# Mutations in a minibinder designed against D-aminoacyl-tRNA deacylase

The target was bacterial D-aminoacyl-tRNA deacylase, which removes D-amino acids from mischarged tRNAs. The site comprised its C-terminal strand, a neighbouring helix and adjoining loops.

Target sequence: MKAVVQRVKSAVLNVDGNVVSAIDKGLCVYLGVEKGDVSTSADYLVKKIAAMRIFEDDNGKMNLSVIDIGGEVLFISQFTLCADTSGGNRPSFIGAEVPEKAKAMYDYAAVKMNELVSTKKGVFGADMQIIQHNDGPITIELQKI

Starting binder, 89 residues: MKLEIEVTVRDVKTGKPSVTPIELDVSDLSDDEVFDLVNDIASEVIDAYRAKGFSNQIRFIISDGDDQLEIIIIAEPNMSPEEYAELYQ

Predicted complex (target, then binder):
């Protein structure tokens, strides 16, 4: 299971010119579901993302998690994170889970994230327009195998 | 359990990277204790190099038999547009 996490001051997600979700200070989380991913992969990855201390405390030190700051998560499905580019200029997506199973795992992972911190979703399989006010920037790539 | 760390520091003015590998034996630690250590190391490295005006990348690999978590943290120094422009004069 792969994720890309970006620290934001705000983010807005649109589909067909309509706002679907918006967050203030927190994280944009892009999730790629791989073949062989199980619910415990999602549980593990979600726990680590929510507990990662990448927000500054009152002394300007990286000591606070998204939970500690009372932040929000925008949780977005992105199968292209499963790209294999090792074989040439055309990416392979053979490692990506099939859409129906990937949607079920994404929906599960979003529920698990929302149990830890306020979470808003994208629309699985939609053409999404996302505007992020990145903070830092700080970017985290995670893979659980 | 094994923890491998790779710290890449880049001088934003020259673009020249410096890479430091670190390996820690964490066999006596739980998964939560290892992750607390990852958080502590990441915090110290990010704070130290952002304060100096360097970008940094920290790669963590946590291995437990066949199970693996890879984490890559990429942090840029906090610069105003004016400060950024001065680096490239």

All structures and outcomes here were predicted by a model, and real binding may differ.

Initially, the binder's fourth strand paired with the target's C-terminal strand, while its first helix lay against target Tyr44, Lys48, Met52 and Met62. Each candidate added the binder mutations in its heading to the best design so far and was compared with that design.

## Leucine in place of Val9, glutamate in place of Gln68

This candidate ranked higher than the start, and both mutations were kept. Position 9 had no steady target contact, and Glu68 preserved glutamine's packing and backbone hydrogen bond with target Ile145. The contacts did not explain the gain.

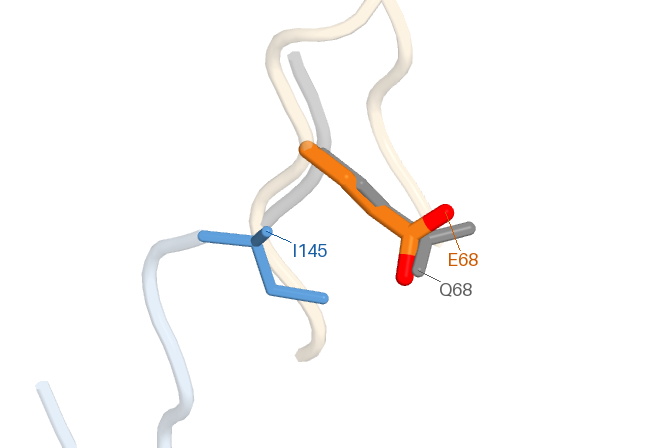
Glutamate in place of Gln68 beside target Ile145, with the old side chain gray, the new one orange and target residues blue. In every panel, a dashed line is a polar contact in that particular model; the text follows the consensus of the predictions, so the two can differ.

## Glycine in place of Ser43, glutamate in place of Asp67, isoleucine in place of Glu70

The ranking was essentially unchanged, and the candidate was set aside. Gly43 gave up serine's hydrogen bond to target Met62, and binder Leu69 lost its packing against target Lys144. Glu67 still formed a salt bridge with that lysine, while Ile70 retained the bond to target Gln143, which needed only backbone atoms.

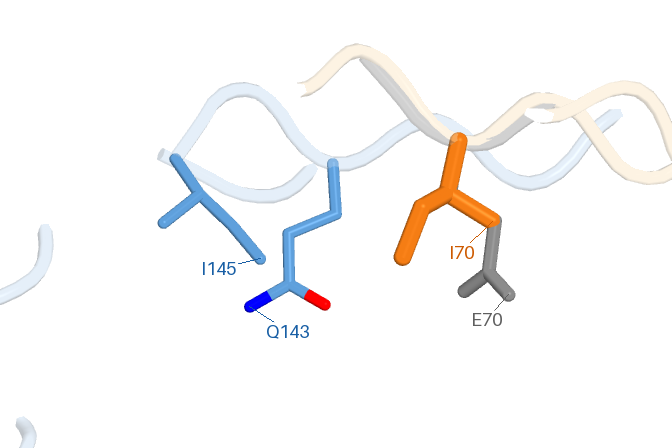
Isoleucine in place of Glu70, with target Gln143 and Ile145.

## Glycine in place of Ser43, isoleucine in place of Glu70, proline in place of Glu76

This combination was far inferior by the score. Gly43 and Ile70 behaved as before, and Pro76 rested against target Pro137 as glutamate had. Binder Asn39, however, lost its hydrogen bond to the backbone of target Ala51, possibly reflecting a shifted helix.

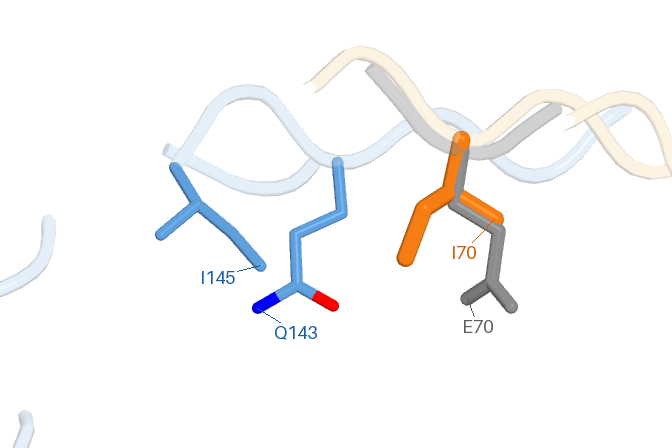
Isoleucine in place of Glu70 near target Gln143 and Ile145.

## Tyrosine in place of Phe35, methionine in place of Leu69, tyrosine in place of Ile73

The candidate ranked far lower, and its position on the target was uncertain. The original residues had supplied nonpolar packing: Phe35 against target Lys48, Ala51 and Met52, Leu69 against target Tyr44 and Lys144, and Ile73 against target Ile140. Longer or bulkier replacements may have crowded this layer.

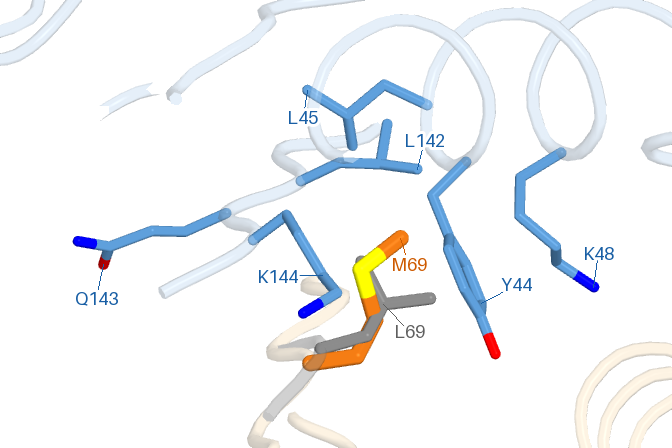
Methionine in place of Leu69, with target Tyr44, Lys48 and Lys144 among its neighbours.

## Leucine in place of Asp40, isoleucine in place of Leu69

This pair also ranked far lower, with no reliable arrangement of the complex. Leucine could not reproduce Asp40's salt bridge to target Arg53, and isoleucine's earlier branching may have fitted less well beside target Tyr44.

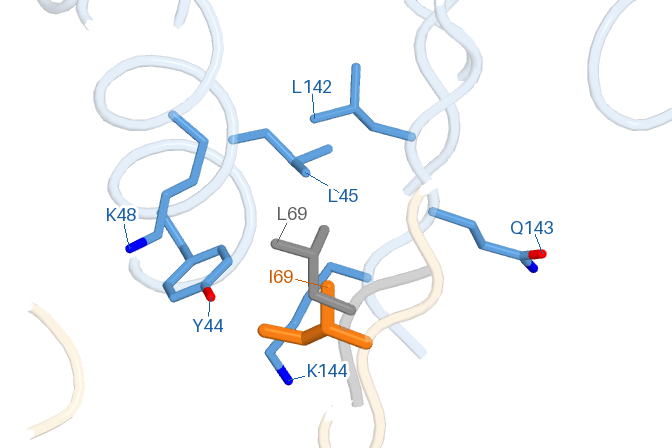
Isoleucine in place of Leu69 near target Tyr44, Lys48 and Lys144.

## Isoleucine in place of Asn56, serine in place of Ile74, proline in place of Glu76

The candidate was superior by the score and became the best design so far. Position 56 had no steady target contact, and Ser74 maintained the backbone bond to target Thr139. Pro76 extended its position's packing from target Pro137 to Gly136 as well. Its rigid ring may have suited that loop, but its earlier appearance in a much lower-ranked candidate suggested that context mattered.

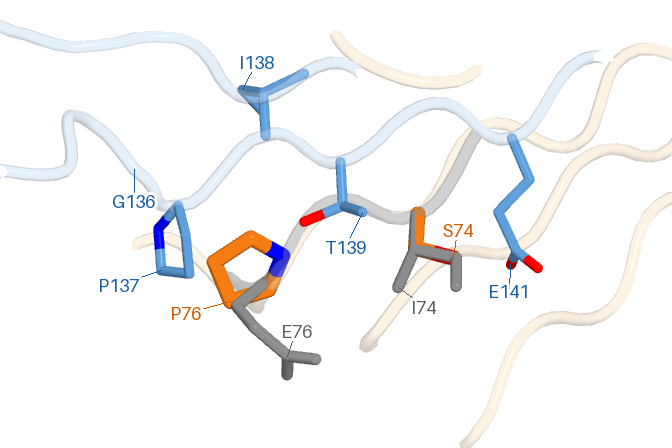
Serine in place of Ile74 and proline in place of Glu76, with target Gly136, Pro137 and Thr139.

## Glycine in place of Leu69, glutamine in place of Glu70, arginine in place of Pro76

These mutations ranked lower. Gln70 kept the backbone pairing, but Gly69 had no side chain to cover target Tyr44, and Arg76 only grazed the loop that proline had packed against. Binder Asp31 also left target Tyr44, and binder Ile71 left target Met52. Small gains in packing elsewhere apparently did not compensate.

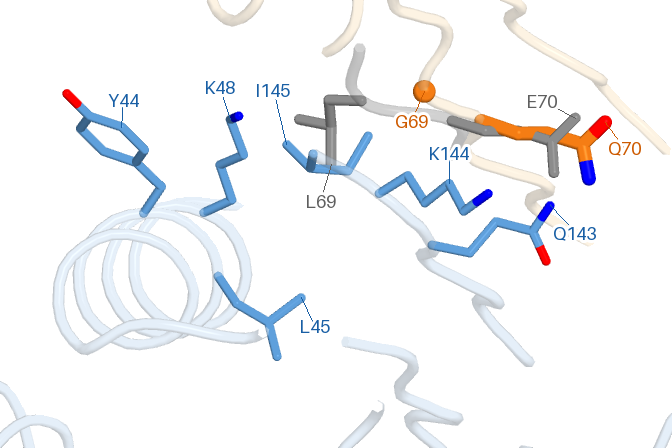
Glycine in place of Leu69 and glutamine in place of Glu70, with target Tyr44, Gln143 and Lys144.

## Asparagine in place of Leu69, valine in place of Glu70

By the score, this candidate was far inferior. Val70 preserved the backbone bond, and Asn69 still met target Tyr44 and Lys144, although a polar amide probably suited that surface less than leucine. Binder Asp31 lost its hydrogen bond to the tyrosine, and binder Asp67 its salt bridge to the lysine.

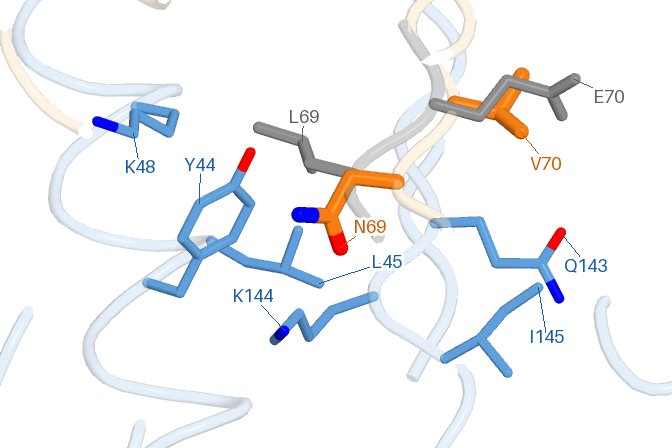
Asparagine in place of Leu69 and valine in place of Glu70, near target Tyr44, Gln143 and Lys144.

## Glycine in place of Ser43, leucine in place of Ile46, proline in place of Ala51

This candidate ranked higher, and all three mutations were carried forward. Gly43 again surrendered the hydrogen bond to target Met62, but Leu46 packed against that methionine, which isoleucine had only brushed in the preceding best design. Binder Pro51, in a loop, made no steady target contact. Better nonpolar cover of the methionine was a plausible cause, though no candidate isolated it.

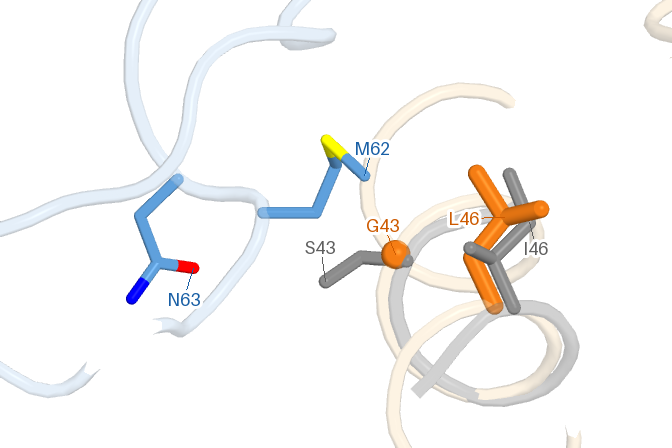
Glycine in place of Ser43 and leucine in place of Ile46, beside target Met62 and Asn63.

## Glutamine in place of Asn39, methionine in place of Arg50, lysine in place of Leu69

The result ranked far lower. Gln39 held target Arg53 but lost asparagine's contacts with target Ala51 and Met52. Met50 traded a salt bridge with target Glu56, and a possible repulsion from target Arg7, for packing on target Met62. Lys69 kept leucine's contacts but brought positive charge to a lysine-rich patch, where binder Asp31 lost its hold on target Tyr44 and Lys48.

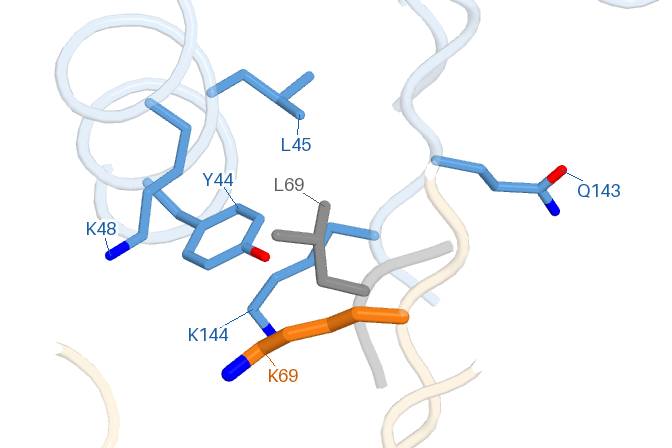
Lysine in place of Leu69 near target Tyr44, Lys48 and Lys144.

## Aspartate in place of Asn39, threonine in place of Ser74, leucine in place of Pro76

This candidate was far inferior by the score. Asp39 gained salt bridges to target Lys48 and Arg53 but, lacking asparagine's hydrogen-bond donor, lost the bond to target Ala51. Binder Asp31 and Asp32 both lost their bridges to Lys48, so the new pairing seemed to displace existing ones. Thr74 kept its backbone bond, while Leu76 no longer reached target Gly136.

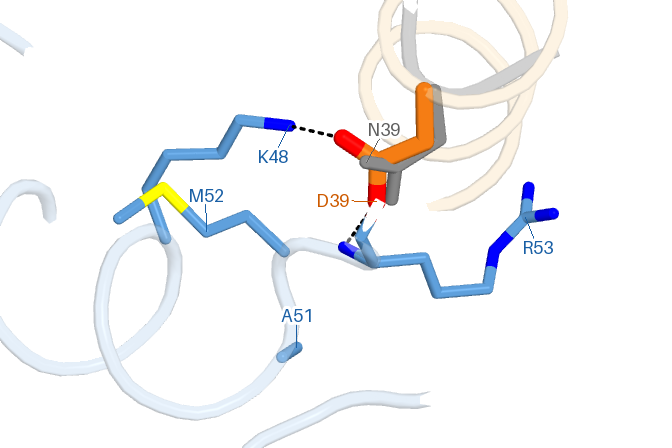
Aspartate in place of Asn39, with target Lys48, Ala51, Met52 and Arg53.

## Histidine in place of Phe35, tryptophan in place of Glu68, aspartate in place of Glu70

A far lower ranking followed. The smaller, polar His35 hydrogen-bonded to target Lys48 but lost phenylalanine's packing on target Met52, and binder Asp31 and Asp32 again lost their bridges to the lysine. These losses probably outweighed Trp68's added packing on target Gln143. Positions 68 and 70 both kept their backbone bonds.

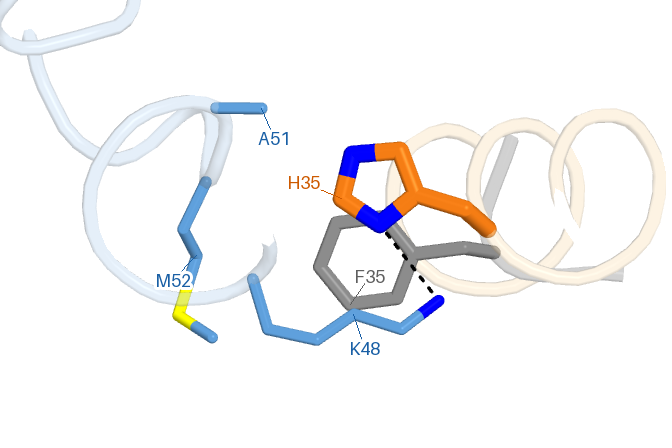
Histidine in place of Phe35 beside target Lys48, Ala51 and Met52.

## Lysine in place of Arg50, arginine in place of Ile71, arginine in place of Ser74

The candidate ranked far lower and could not be placed reliably on the target. Lys50 conserved a charge, and position 74 had bonded through its backbone. Arg71 seemed the likeliest cause, putting a long, charged side chain where isoleucine had nestled against target Met52 and Leu142.

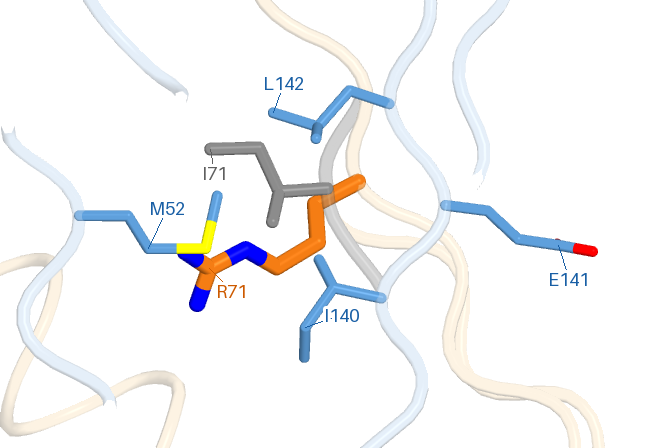
Arginine in place of Ile71 near target Met52, Ile140 and Leu142.

## Glutamate in place of Lys16, threonine in place of Val19, leucine in place of Tyr88

The score hardly moved, and the mutations were not kept. None of these positions had steady contact with the target before or after.

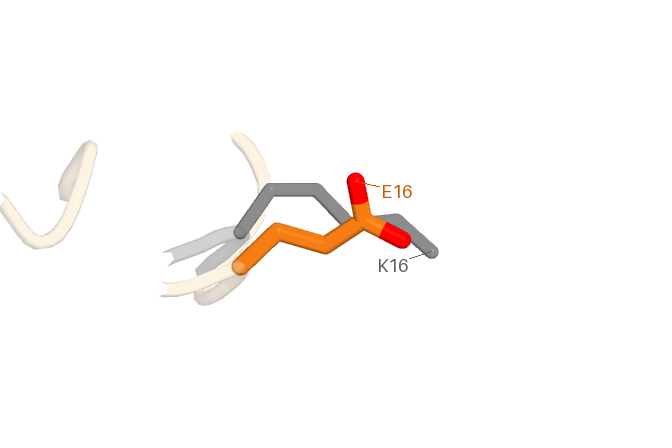
Glutamate in place of Lys16, with no target residue near enough to draw.

## Glutamate in place of Lys16, glutamate in place of Asp67, isoleucine in place of Glu70

This candidate ranked about level and was not adopted. Glu16 stayed off the interface, Glu67 retained the bridge to target Lys144, and Ile70 kept its backbone bond. Binder Leu69 again lost contact with Lys144 without evident cost, suggesting that its packing on target Tyr44 mattered more.

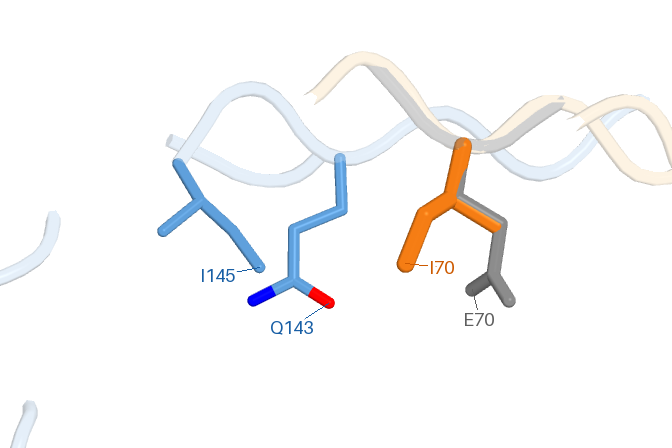
Isoleucine in place of Glu70 alongside target Gln143 and Ile145.

## Methionine in place of Asp31, glutamine in place of Asn39, threonine in place of Ile71

By the score, the combination was far inferior. Met31 packed on target Tyr44 but forfeited aspartate's hydrogen bond to it and the salt bridge to target Lys48. Gln39 again missed target Ala51. Thr71 exchanged nonpolar contact with target Met52 and Leu142 for a hydrogen bond to Lys48, probably leaving the interface core underfilled.

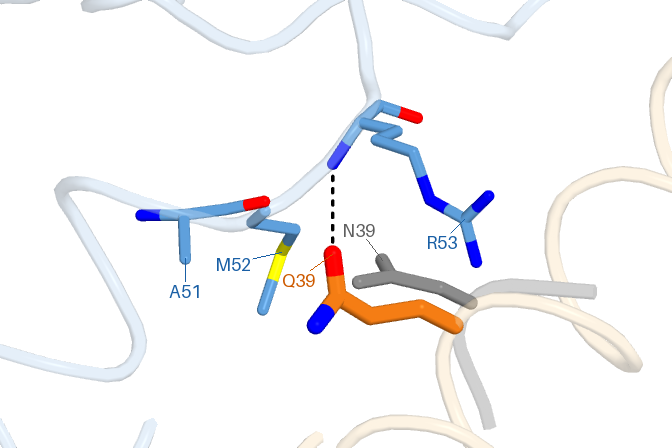
Glutamine in place of Asn39, with target Ala51, Met52 and Arg53.

## Tryptophan in place of Leu46, isoleucine in place of Leu69, isoleucine in place of Glu70

This candidate ranked far lower. Trp46 reached target Ile138 as well as Met62, and both isoleucines preserved their positions' contacts. Binder Asn39 lost its bond to target Ala51, perhaps because the large ring displaced the helix, although the altered shape at position 69 could also have contributed.

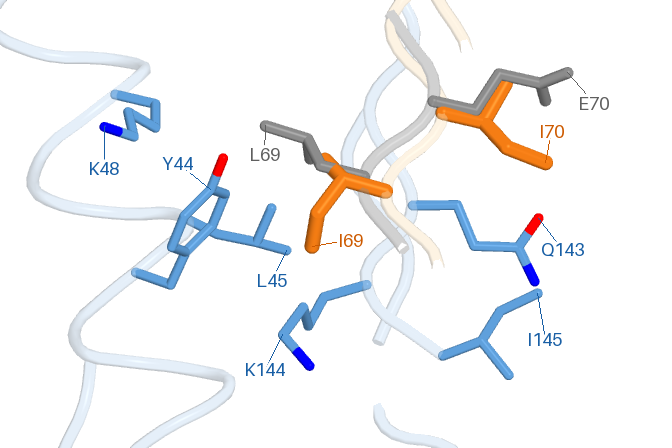
Isoleucine in place of both Leu69 and Glu70, near target Tyr44, Gln143 and Lys144.

## The best design and the target's preferences

The best design overall carried Leu9, Gly43, Leu46, Pro51, Ile56, Glu68, Ser74 and Pro76. It ranked far higher than the start, and its interface was predicted with confidence.

Final sequence: MKLEIEVTLRDVKTGKPSVTPIELDVSDLSDDEVFDLVNDIAGEVLDAYRPKGFSIQIRFIISDGDDELEIIISAPPNMSPEEYAELYQ

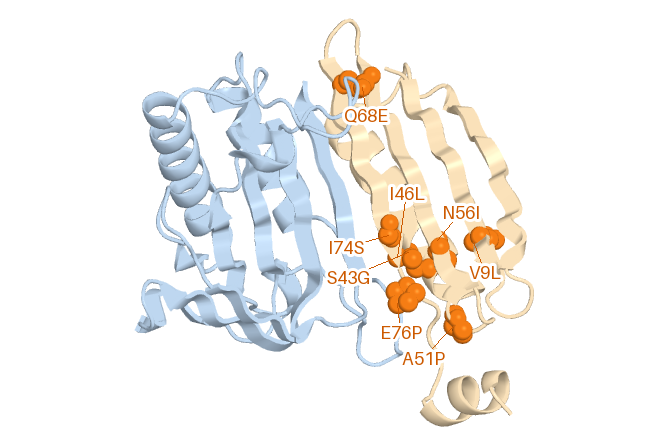
The final complex, with the target pale blue, the binder pale orange and side chains that differ from the start as orange spheres.

The predictions favored a binder strand paired with the target through the backbones of positions 68, 70, 72 and 74, where side chains at 68, 70 and 74 could vary. Binder Leu69, Ile71, Ile73 and Phe35 supplied closely fitted nonpolar packing against target Tyr44, Met52, Ile140 and Leu142. Binder Leu46 covered target Met62, and binder Pro76 met the target's Gly136 and Pro137.

Around this core, the predictions favored acidic binder residues at 31, 32, 40 and 67, facing target Lys47, Lys48, Arg53 and Lys144. They also favored asparagine at 39, bonded to the backbones of target Ala51 and Arg53.

Every candidate that replaced binder Phe35, Asn39, Leu69 or Ile71 ranked lower, although always with other mutations present. The predictions therefore argued against adding polarity or bulk to the core, emptying it, or gaining new contacts at the expense of the salt bridges to target Lys48.